Side-chain changes in a minibinder against a Burkholderia M35 peptidase

The target was an M35 family metallo-endopeptidase from Burkholderia, and the sequence used may represent one domain of the protein. Its site combined parts of several helices with loops carrying both charged and hydrophobic side chains.

Target sequence: MTNRQFRITASRLLKWSIILVERRITDLKRYDKTTKDRMIYWFNRCDENTRQYLLDGFSRHLSILKTLTPHHFVRSDPNLDRILGCVPNMVDIDNEAAHVCGPNTERRLISIAMKFCTGLRDQNMFGDSRLSTVIHEVTHFVDTFGSSDPRYGLDPTAAAWARANPDQALRNADTLTGFVIYGEKLFAE

Starting binder, 66 residues: DDDDDDDDDDDDDEEEEEEEEELEDFLEDFEDFLLIFLYLAQNGEWHQATLLLKMFLDQLERFLKR

The two are predicted to dock like this:
């Protein structure tokens, strides 16, 4: 992927992320049966406290998405991680698509690994994609959800895990991401 | 001056390629849908299978109307 193609792709992914997060915020405000079913599928909860938690977190997530540009996407570099104030995570580095330094809310850099460019589709209704990676990484910032990664995956077995572990699910990046993207497809302009 | 030929040909080719890429990408989602649906049905998880079917049919309708 050339630098120009990457910037075009990143711009499209940011636009798509904004559209989908806006849809989920609209859904949470409407709070209808379809929304409650989606909340139960991912969190095993659809009560008002959970609704407000998700609405608040995704509102902050959306605000941050709207500040991002293609230049916030950088190549993964352990020296950069240290400069940003984080310890490099060397576990399972070959399977990593991206990471962020959650406490560094001044720079907002998304560090891109090889899998993002060579191993993922731009979007995927039912699984990992470049789109899901962008949404996933922004949940890690301390001023969105401050999420962690107790369970990776967007497939039905990951959703079943989330329903069995609802307190962890609310802080799990891929569960939050699944709530946003699962079953969605956006078309290029 | 070759301006007329190049501009028209490039636009038509780019649009056709984009439509083919969108179809191929949608067909990958269809294949994943089929595999996941069959997995859920075989395991007796009919509620989840029904939700998956509804999600996919909504997207298929959007694709056909684009």
């Amino acid at each position: 992927m050339t630098n120009r193609q990457f910037r075009i792709t990143a711009s499209r992914l940011l636009k798509w992320s904004i559209i989908l997060v806006e849809r989920r915020i609209t859904d949470l405000k409407r709070y209808d049966k379809t929304t409650k079913d989606r909340m139960i599928y991912w969190f095993n909860r659809c009560d008002e406290n959970t609704r407000q938690y998700l609405l608040d977190g995704f509102s902050r997530h959306l605000s941050i998405l709207k500040t991002l540009t293609p230049h916030h996407f950088v190549r993964s570099d352990p020296n950069l991680d240290r400069i940003l104030g984080c310890v490099p995570n060397m576990v399972d580095i070959d399977n990593e698509a991206a990471h962020v330094c959650g406490p560094n809310t001044e720079r907002r850099l998304i560090s891109i690994a090889m899998k993002f460019c060579t191993g993922l589709r731009d979007q995927n209704m039912f699984g990992d994609s470049r789109l899901s990676t962008v949404i996933h990484e922004v949940t890690h910032f301390v001023d969105t959800f401050g999420s962690s990664d107790p369970r990776y995956g967007l497939d039905p077995t990951a959703a079943a895990w989330a329903r069995a572990n609802p307190d962890q699910a609310l802080r799990n990046a891929d569960t939050l991401t699944g709530f946003v993207i699962y079953g969605e497809k956006l078309f290029a302009e | 001056d070759d301006d007329d030929d190049d501009d028209d040909d490039d636009d038509d080719d780019e649009e056709e390629e984009e439509e083919e890429e969108e179809l191929e990408d949608f067909l990958e989602d269809f294949e994943d849908f089929l595999l996941i649906f069959l997995y859920l049905a075989q395991n007796g998880e009919w509620h989840q299978a029904t939700l998956l079917l509804k999600m996919f049919l909504d997207q298929l309708e959007r694709f056909l109307k684009r």

The binder began with two helices against this site. Helix 1 presented acidic residues to the target's R121 and K185 and hydrophobic ones to its M125, F126 and P156. Helix 2 ran from the target's Y41 along its loop between Y182 and F187. All structures and binding effects described here were computed, not measured, and remain predictions however plausible they seem. Each variant was made from the best design so far, called the incumbent, and compared with it. Changes always refer to binder residues.

1. L40->R left the modelled interface about level with the starting design. The leucine, on helix 1, had only grazed target P156, whereas arginine lay against target Y41 and hydrogen-bonded to both it and target Y182. Binder F26 and M55 lost their packing on target M125 and Y182, respectively, which may have cancelled the benefit. The change was not kept.

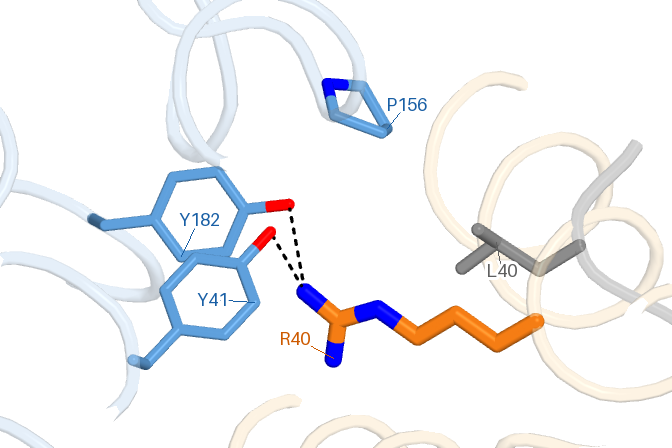
L40->R, with the old side chain in gray, the new one in orange and target Y41, P156 and Y182 in blue. Only one of the repeated predictions is pictured each time, with dashes for its possible hydrogen bonds; the text follows the consensus of the predictions, so the two can differ.

2. E22->D with E28->D scored above the starting design and became the incumbent. Both helix 1 side chains kept their charge but became one carbon shorter. Position 22 gave up a hydrogen bond to the backbone of target A188, and position 28 its salt bridge with target R121. Some packing elsewhere also went, but binder D32 gained contact with target F126, and binder H47 a hydrogen bond to target D37. The benefit may therefore have been indirect, and neither change could be credited alone.

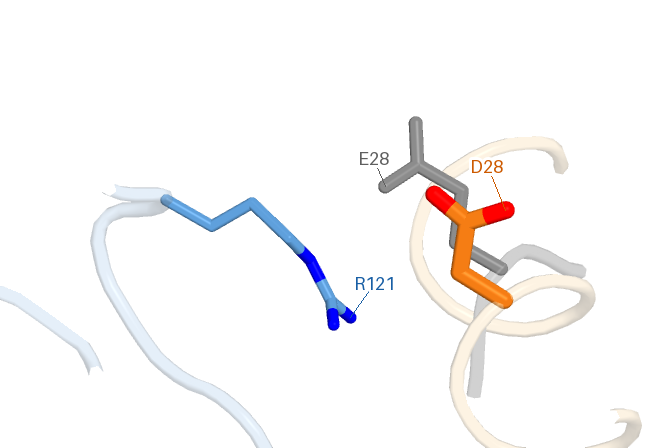
E28->D beside target R121.

3. With D28->E and L51->K, the modelled interface deteriorated sharply. Glutamate restored the salt bridge to target R121, and lysine, on helix 2, replaced packing on target D37 with another salt bridge. However, binder F26, D32 and Y39 lost their packing on target M125, F126 and P156. Exposed charge pairs compete with water and may have been poor compensation. Both changes were dropped.

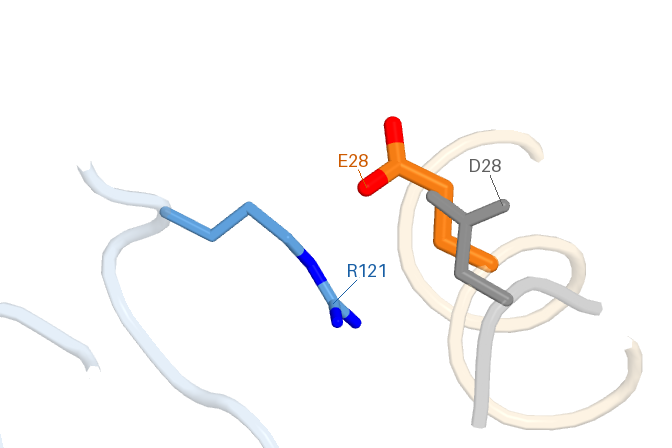
D28->E beside target R121.

4. R62->Y with F63->I scored far below the incumbent. Near the end of helix 2, the arginine had sat close to the like charge of target R23, and the phenylalanine had rested on target F187. The variant could not be placed reliably on the target, so there were no new contacts to explain the loss.

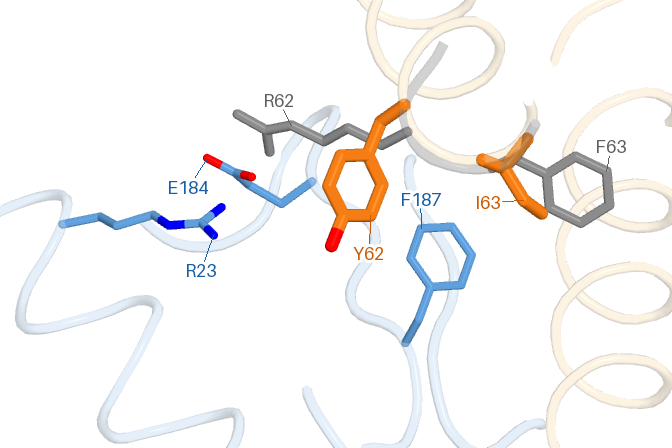
R62->Y and F63->I with target R23, E184 and F187.

5. F63->W also scored below the incumbent. Tryptophan met target F187 as phenylalanine had, so the contacts did not explain the difference. The larger ring may have fitted less comfortably, and the binder kept F63.

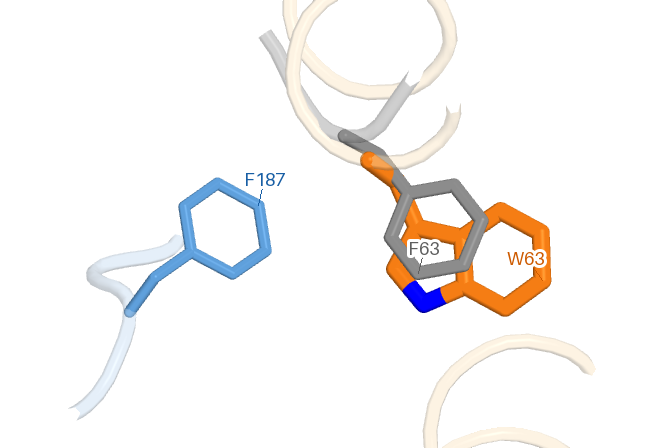
F63->W beside target F187.

6. After R66->L, the modelled interface deteriorated greatly. Arginine, the binder's last residue, had lain against target F187, while leucine found no stable partner. Binder M55 gained packing on target G183, but this did not rescue the variant. Arginine's longer reach, or its suitability for an exposed chain end, may have mattered.

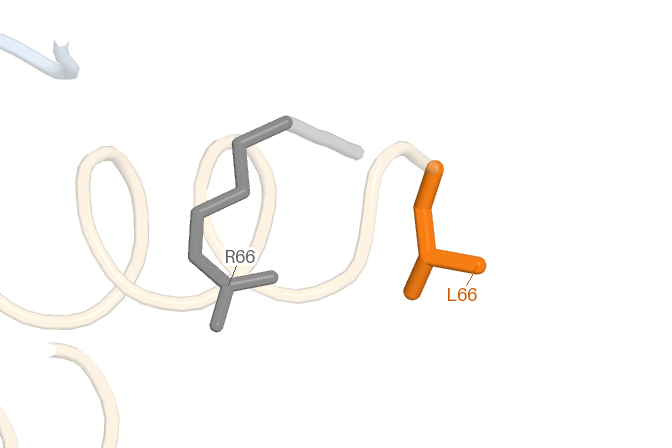
R66->L, with the old binder laid onto the new pose and no target residue drawn.

7. Y39->F with M55->Q fell far below the incumbent. Without its hydroxyl, the helix 1 ring left target P156 and only brushed target T157. Glutamine still touched target Y182, but placed a polar amide where a hydrophobic side chain had been. Binder D29 also lost its hydrogen bond to the backbone of target M125, and the contacts gained in variant 2 disappeared. New salt bridges elsewhere apparently did not compensate, and either change could have been responsible.

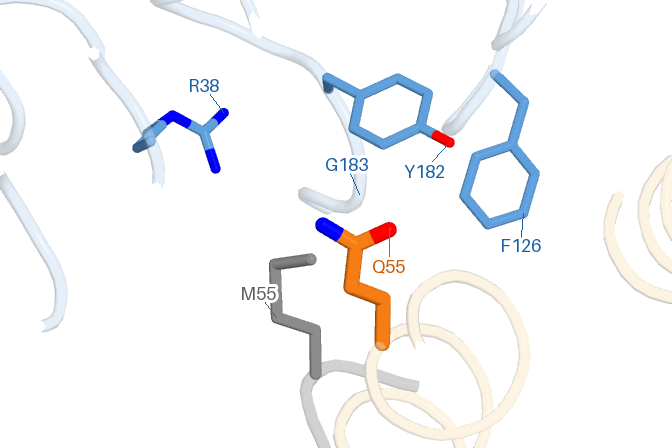
M55->Q with target R38, F126, Y182 and G183.

8. I36->H improved the modelled interface and was carried forward. Isoleucine, on helix 1, had packed against target F126 and P156. Histidine kept both partners, reached target D155 and Y182, and hydrogen-bonded to that tyrosine. A flat ring with polar nitrogens probably suited this partly aromatic, partly polar patch. Binder Y39, L40 and L51 also gained packing, while binder L52 and F56 lost some.

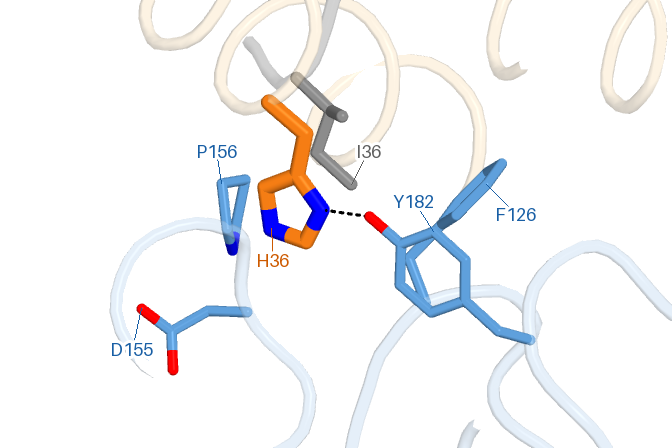
I36->H among target F126, D155, P156 and Y182.

9. Q59->R with F63->V scored far below the new incumbent. The helix 2 glutamine had nestled against target M125 and G183 through K185, hydrogen-bonding to that loop's backbone, while the phenylalanine had contacted target F187. No trustworthy binding geometry emerged for the variant. Losing the ring was a plausible cause, since every variant replacing binder F63 had fared worse, but the arginine could also have contributed.

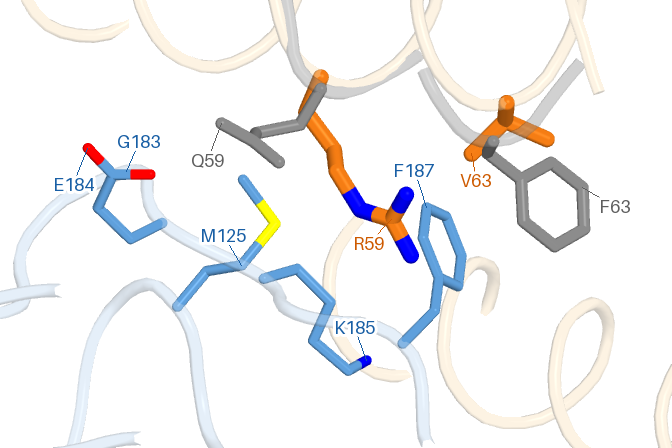
Q59->R and F63->V with target M125, G183, E184, K185 and F187.

10. M55->L made no appreciable difference to the modelled interface, and the incumbent stayed. Methionine had touched target Y182 and G183, of which leucine kept only G183, while binder Q48 gained contact with target R163. Another hydrophobic residue of similar size seemed acceptable here.

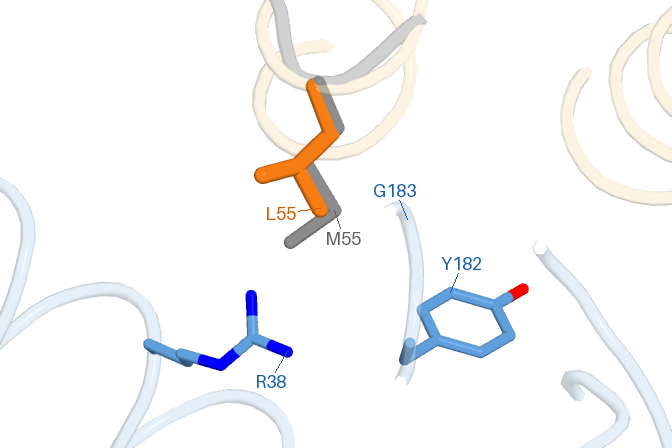
M55->L with target R38, Y182 and G183.

11. L51->F scored about the same as the incumbent and was not adopted. The ring retained leucine's contacts with target D37 and Y41 and added target R38. Packing elsewhere increased at target F126 and R163 but decreased at target G183 and K185, suggesting that the extra bulk mostly redistributed contact.

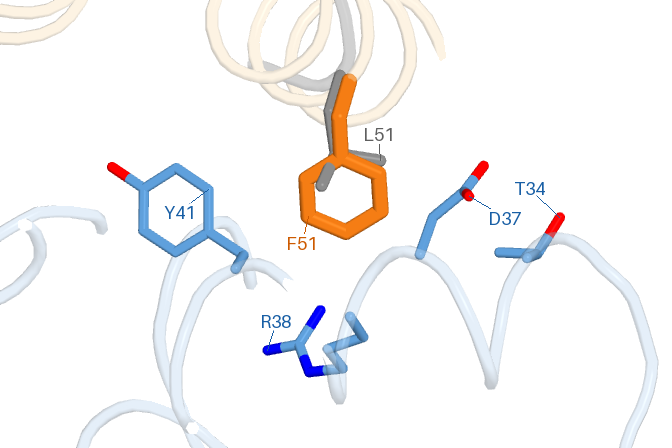
L51->F with target T34, D37, R38 and Y41.

12. With D32->T and L52->V, the modelled interface improved, and both changes entered the incumbent. The partners stayed the same: target F126 for position 32, and target Y41 and Y182 for position 52. Binder Q48 gained packing on target R163, and binder Q59 a hydrogen bond to target E184. Uncharged threonine may have been a better neighbour for an aromatic ring, or the smaller valine may have let helix 2 settle, but their effects were not separated.

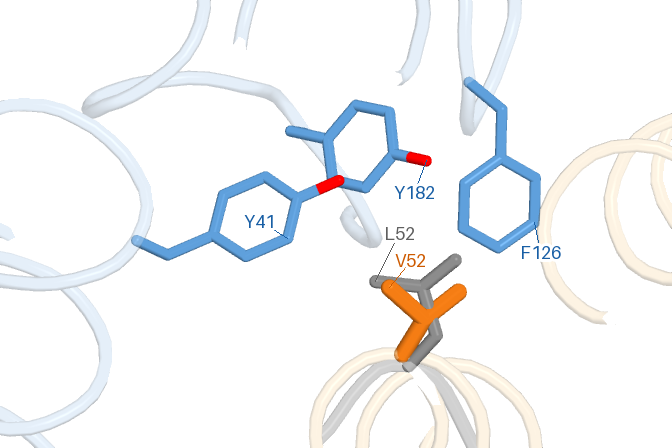
L52->V with target Y41, F126 and Y182.

13. Q48->A with M55->L scored level with the incumbent, and neither was kept. Alanine held on to target Y41 but no longer reached target R163. Leucine this time preserved methionine's contacts with both target Y182 and G183. The result suggested that the long side chain at binder position 48 was dispensable.

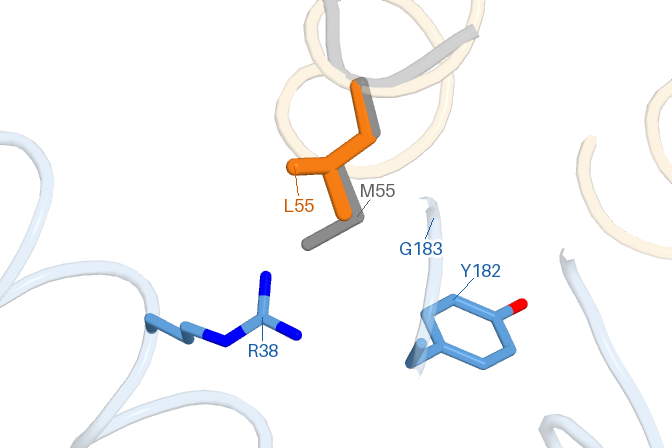
M55->L near target R38, Y182 and G183.

14. V52->I left the modelled interface essentially unchanged, so valine stayed. Both side chains branch close to the backbone, and both sat against target Y41 and Y182. There appeared to be room for the extra carbon but no reward for it.

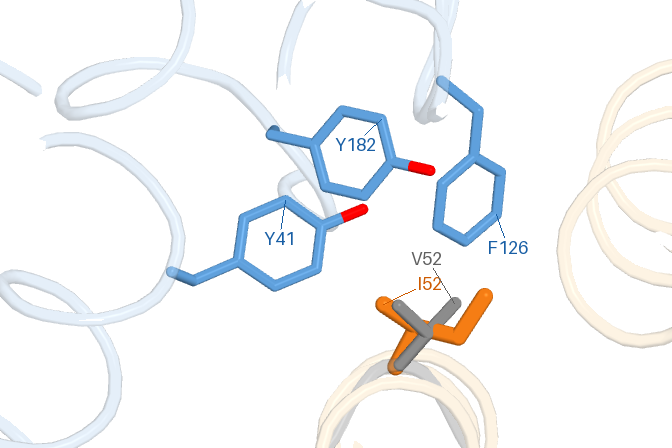
V52->I with target Y41, F126 and Y182.

15. D29->F scored below the incumbent. The helix 1 aspartate had formed salt bridges with target R121 and K185 and a hydrogen bond to the backbone of target M125. Phenylalanine spread across target N124, M125, F126 and K185 but could make none of those polar bonds. Binder D22 and D28 picked up salt bridges, while binder D25 lost a backbone hydrogen bond to target R121. A precisely placed carboxylate seemed to matter more than broader packing or nearby charge.

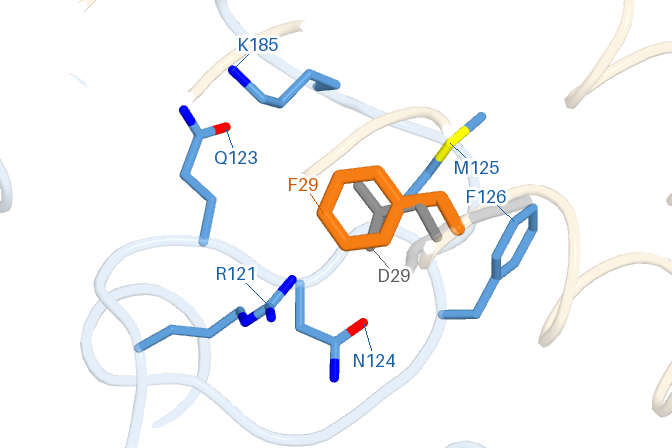
D29->F among target R121, Q123, N124, M125, F126 and K185.

16. D28->N with Q59->A scored on a par with the incumbent and did not replace it. Position 28 stayed at the fringe of target R121. Alanine kept only the contact with target M125, giving up all of glutamine's hydrogen bonds to target G183, E184 and K185, and binder F26 came away from target M125. The contacts did not explain why these losses cost so little.

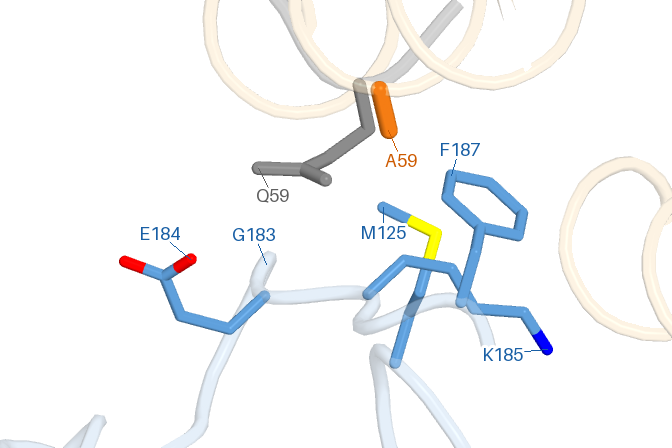
Q59->A with target M125, G183, E184, K185 and F187.

The best design was variant 12, which carried E22->D, E28->D, D32->T, I36->H and L52->V. It scored far above the start, and its interface was predicted with confidence.

Final binder: DDDDDDDDDDDDDEEEEEEEEDLEDFLDDFETFLLHFLYLAQNGEWHQATLVLKMFLDQLERFLKR

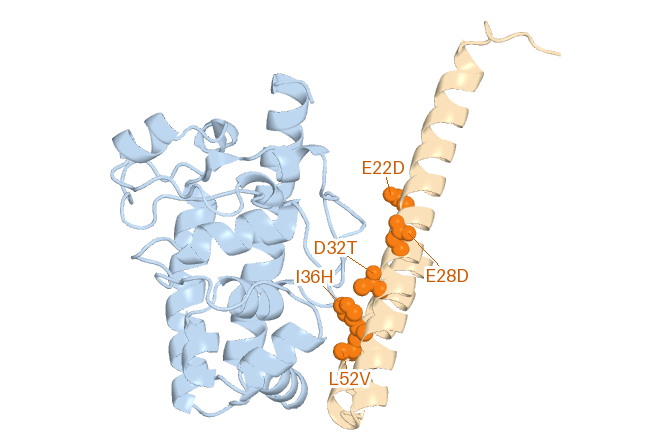
The whole final complex, with the target in pale blue, the binder in pale orange and side chains that differ from the start as orange spheres.

On helix 1, the predictions favored acidic residues at binder positions 25 and 29 facing target R121 and K185, with the aspartate at 29 also bonding to the target's backbone. Beside them, binder F26, T32 and F33 covered target M125 and F126. Histidine at binder position 36, the only change to improve the modelled interface on its own, combined packing on target F126 and P156 with a hydrogen bond to target Y182.

On helix 2, they favored hydrophobic side chains against target Y41, Y182 and G183: leucine or phenylalanine at 51, valine or isoleucine at 52, and methionine or leucine at 55. At the chain's end, binder F63 and R66 were the preferred partners for target F187. Binder positions 48 and 59 tolerated alanine in the pairs tried.

The predictions argued against replacing binder F63, putting leucine at 66, or trading the aspartate at 29 for an aromatic ring. Lysine at 51, glutamine at 55, phenylalanine at 39, arginine at 59 and tyrosine at 62 were suspect too, though each was tried only alongside another change. Added salt bridges or hydrogen bonds did not reliably raise predicted binding when existing packing was lost with them.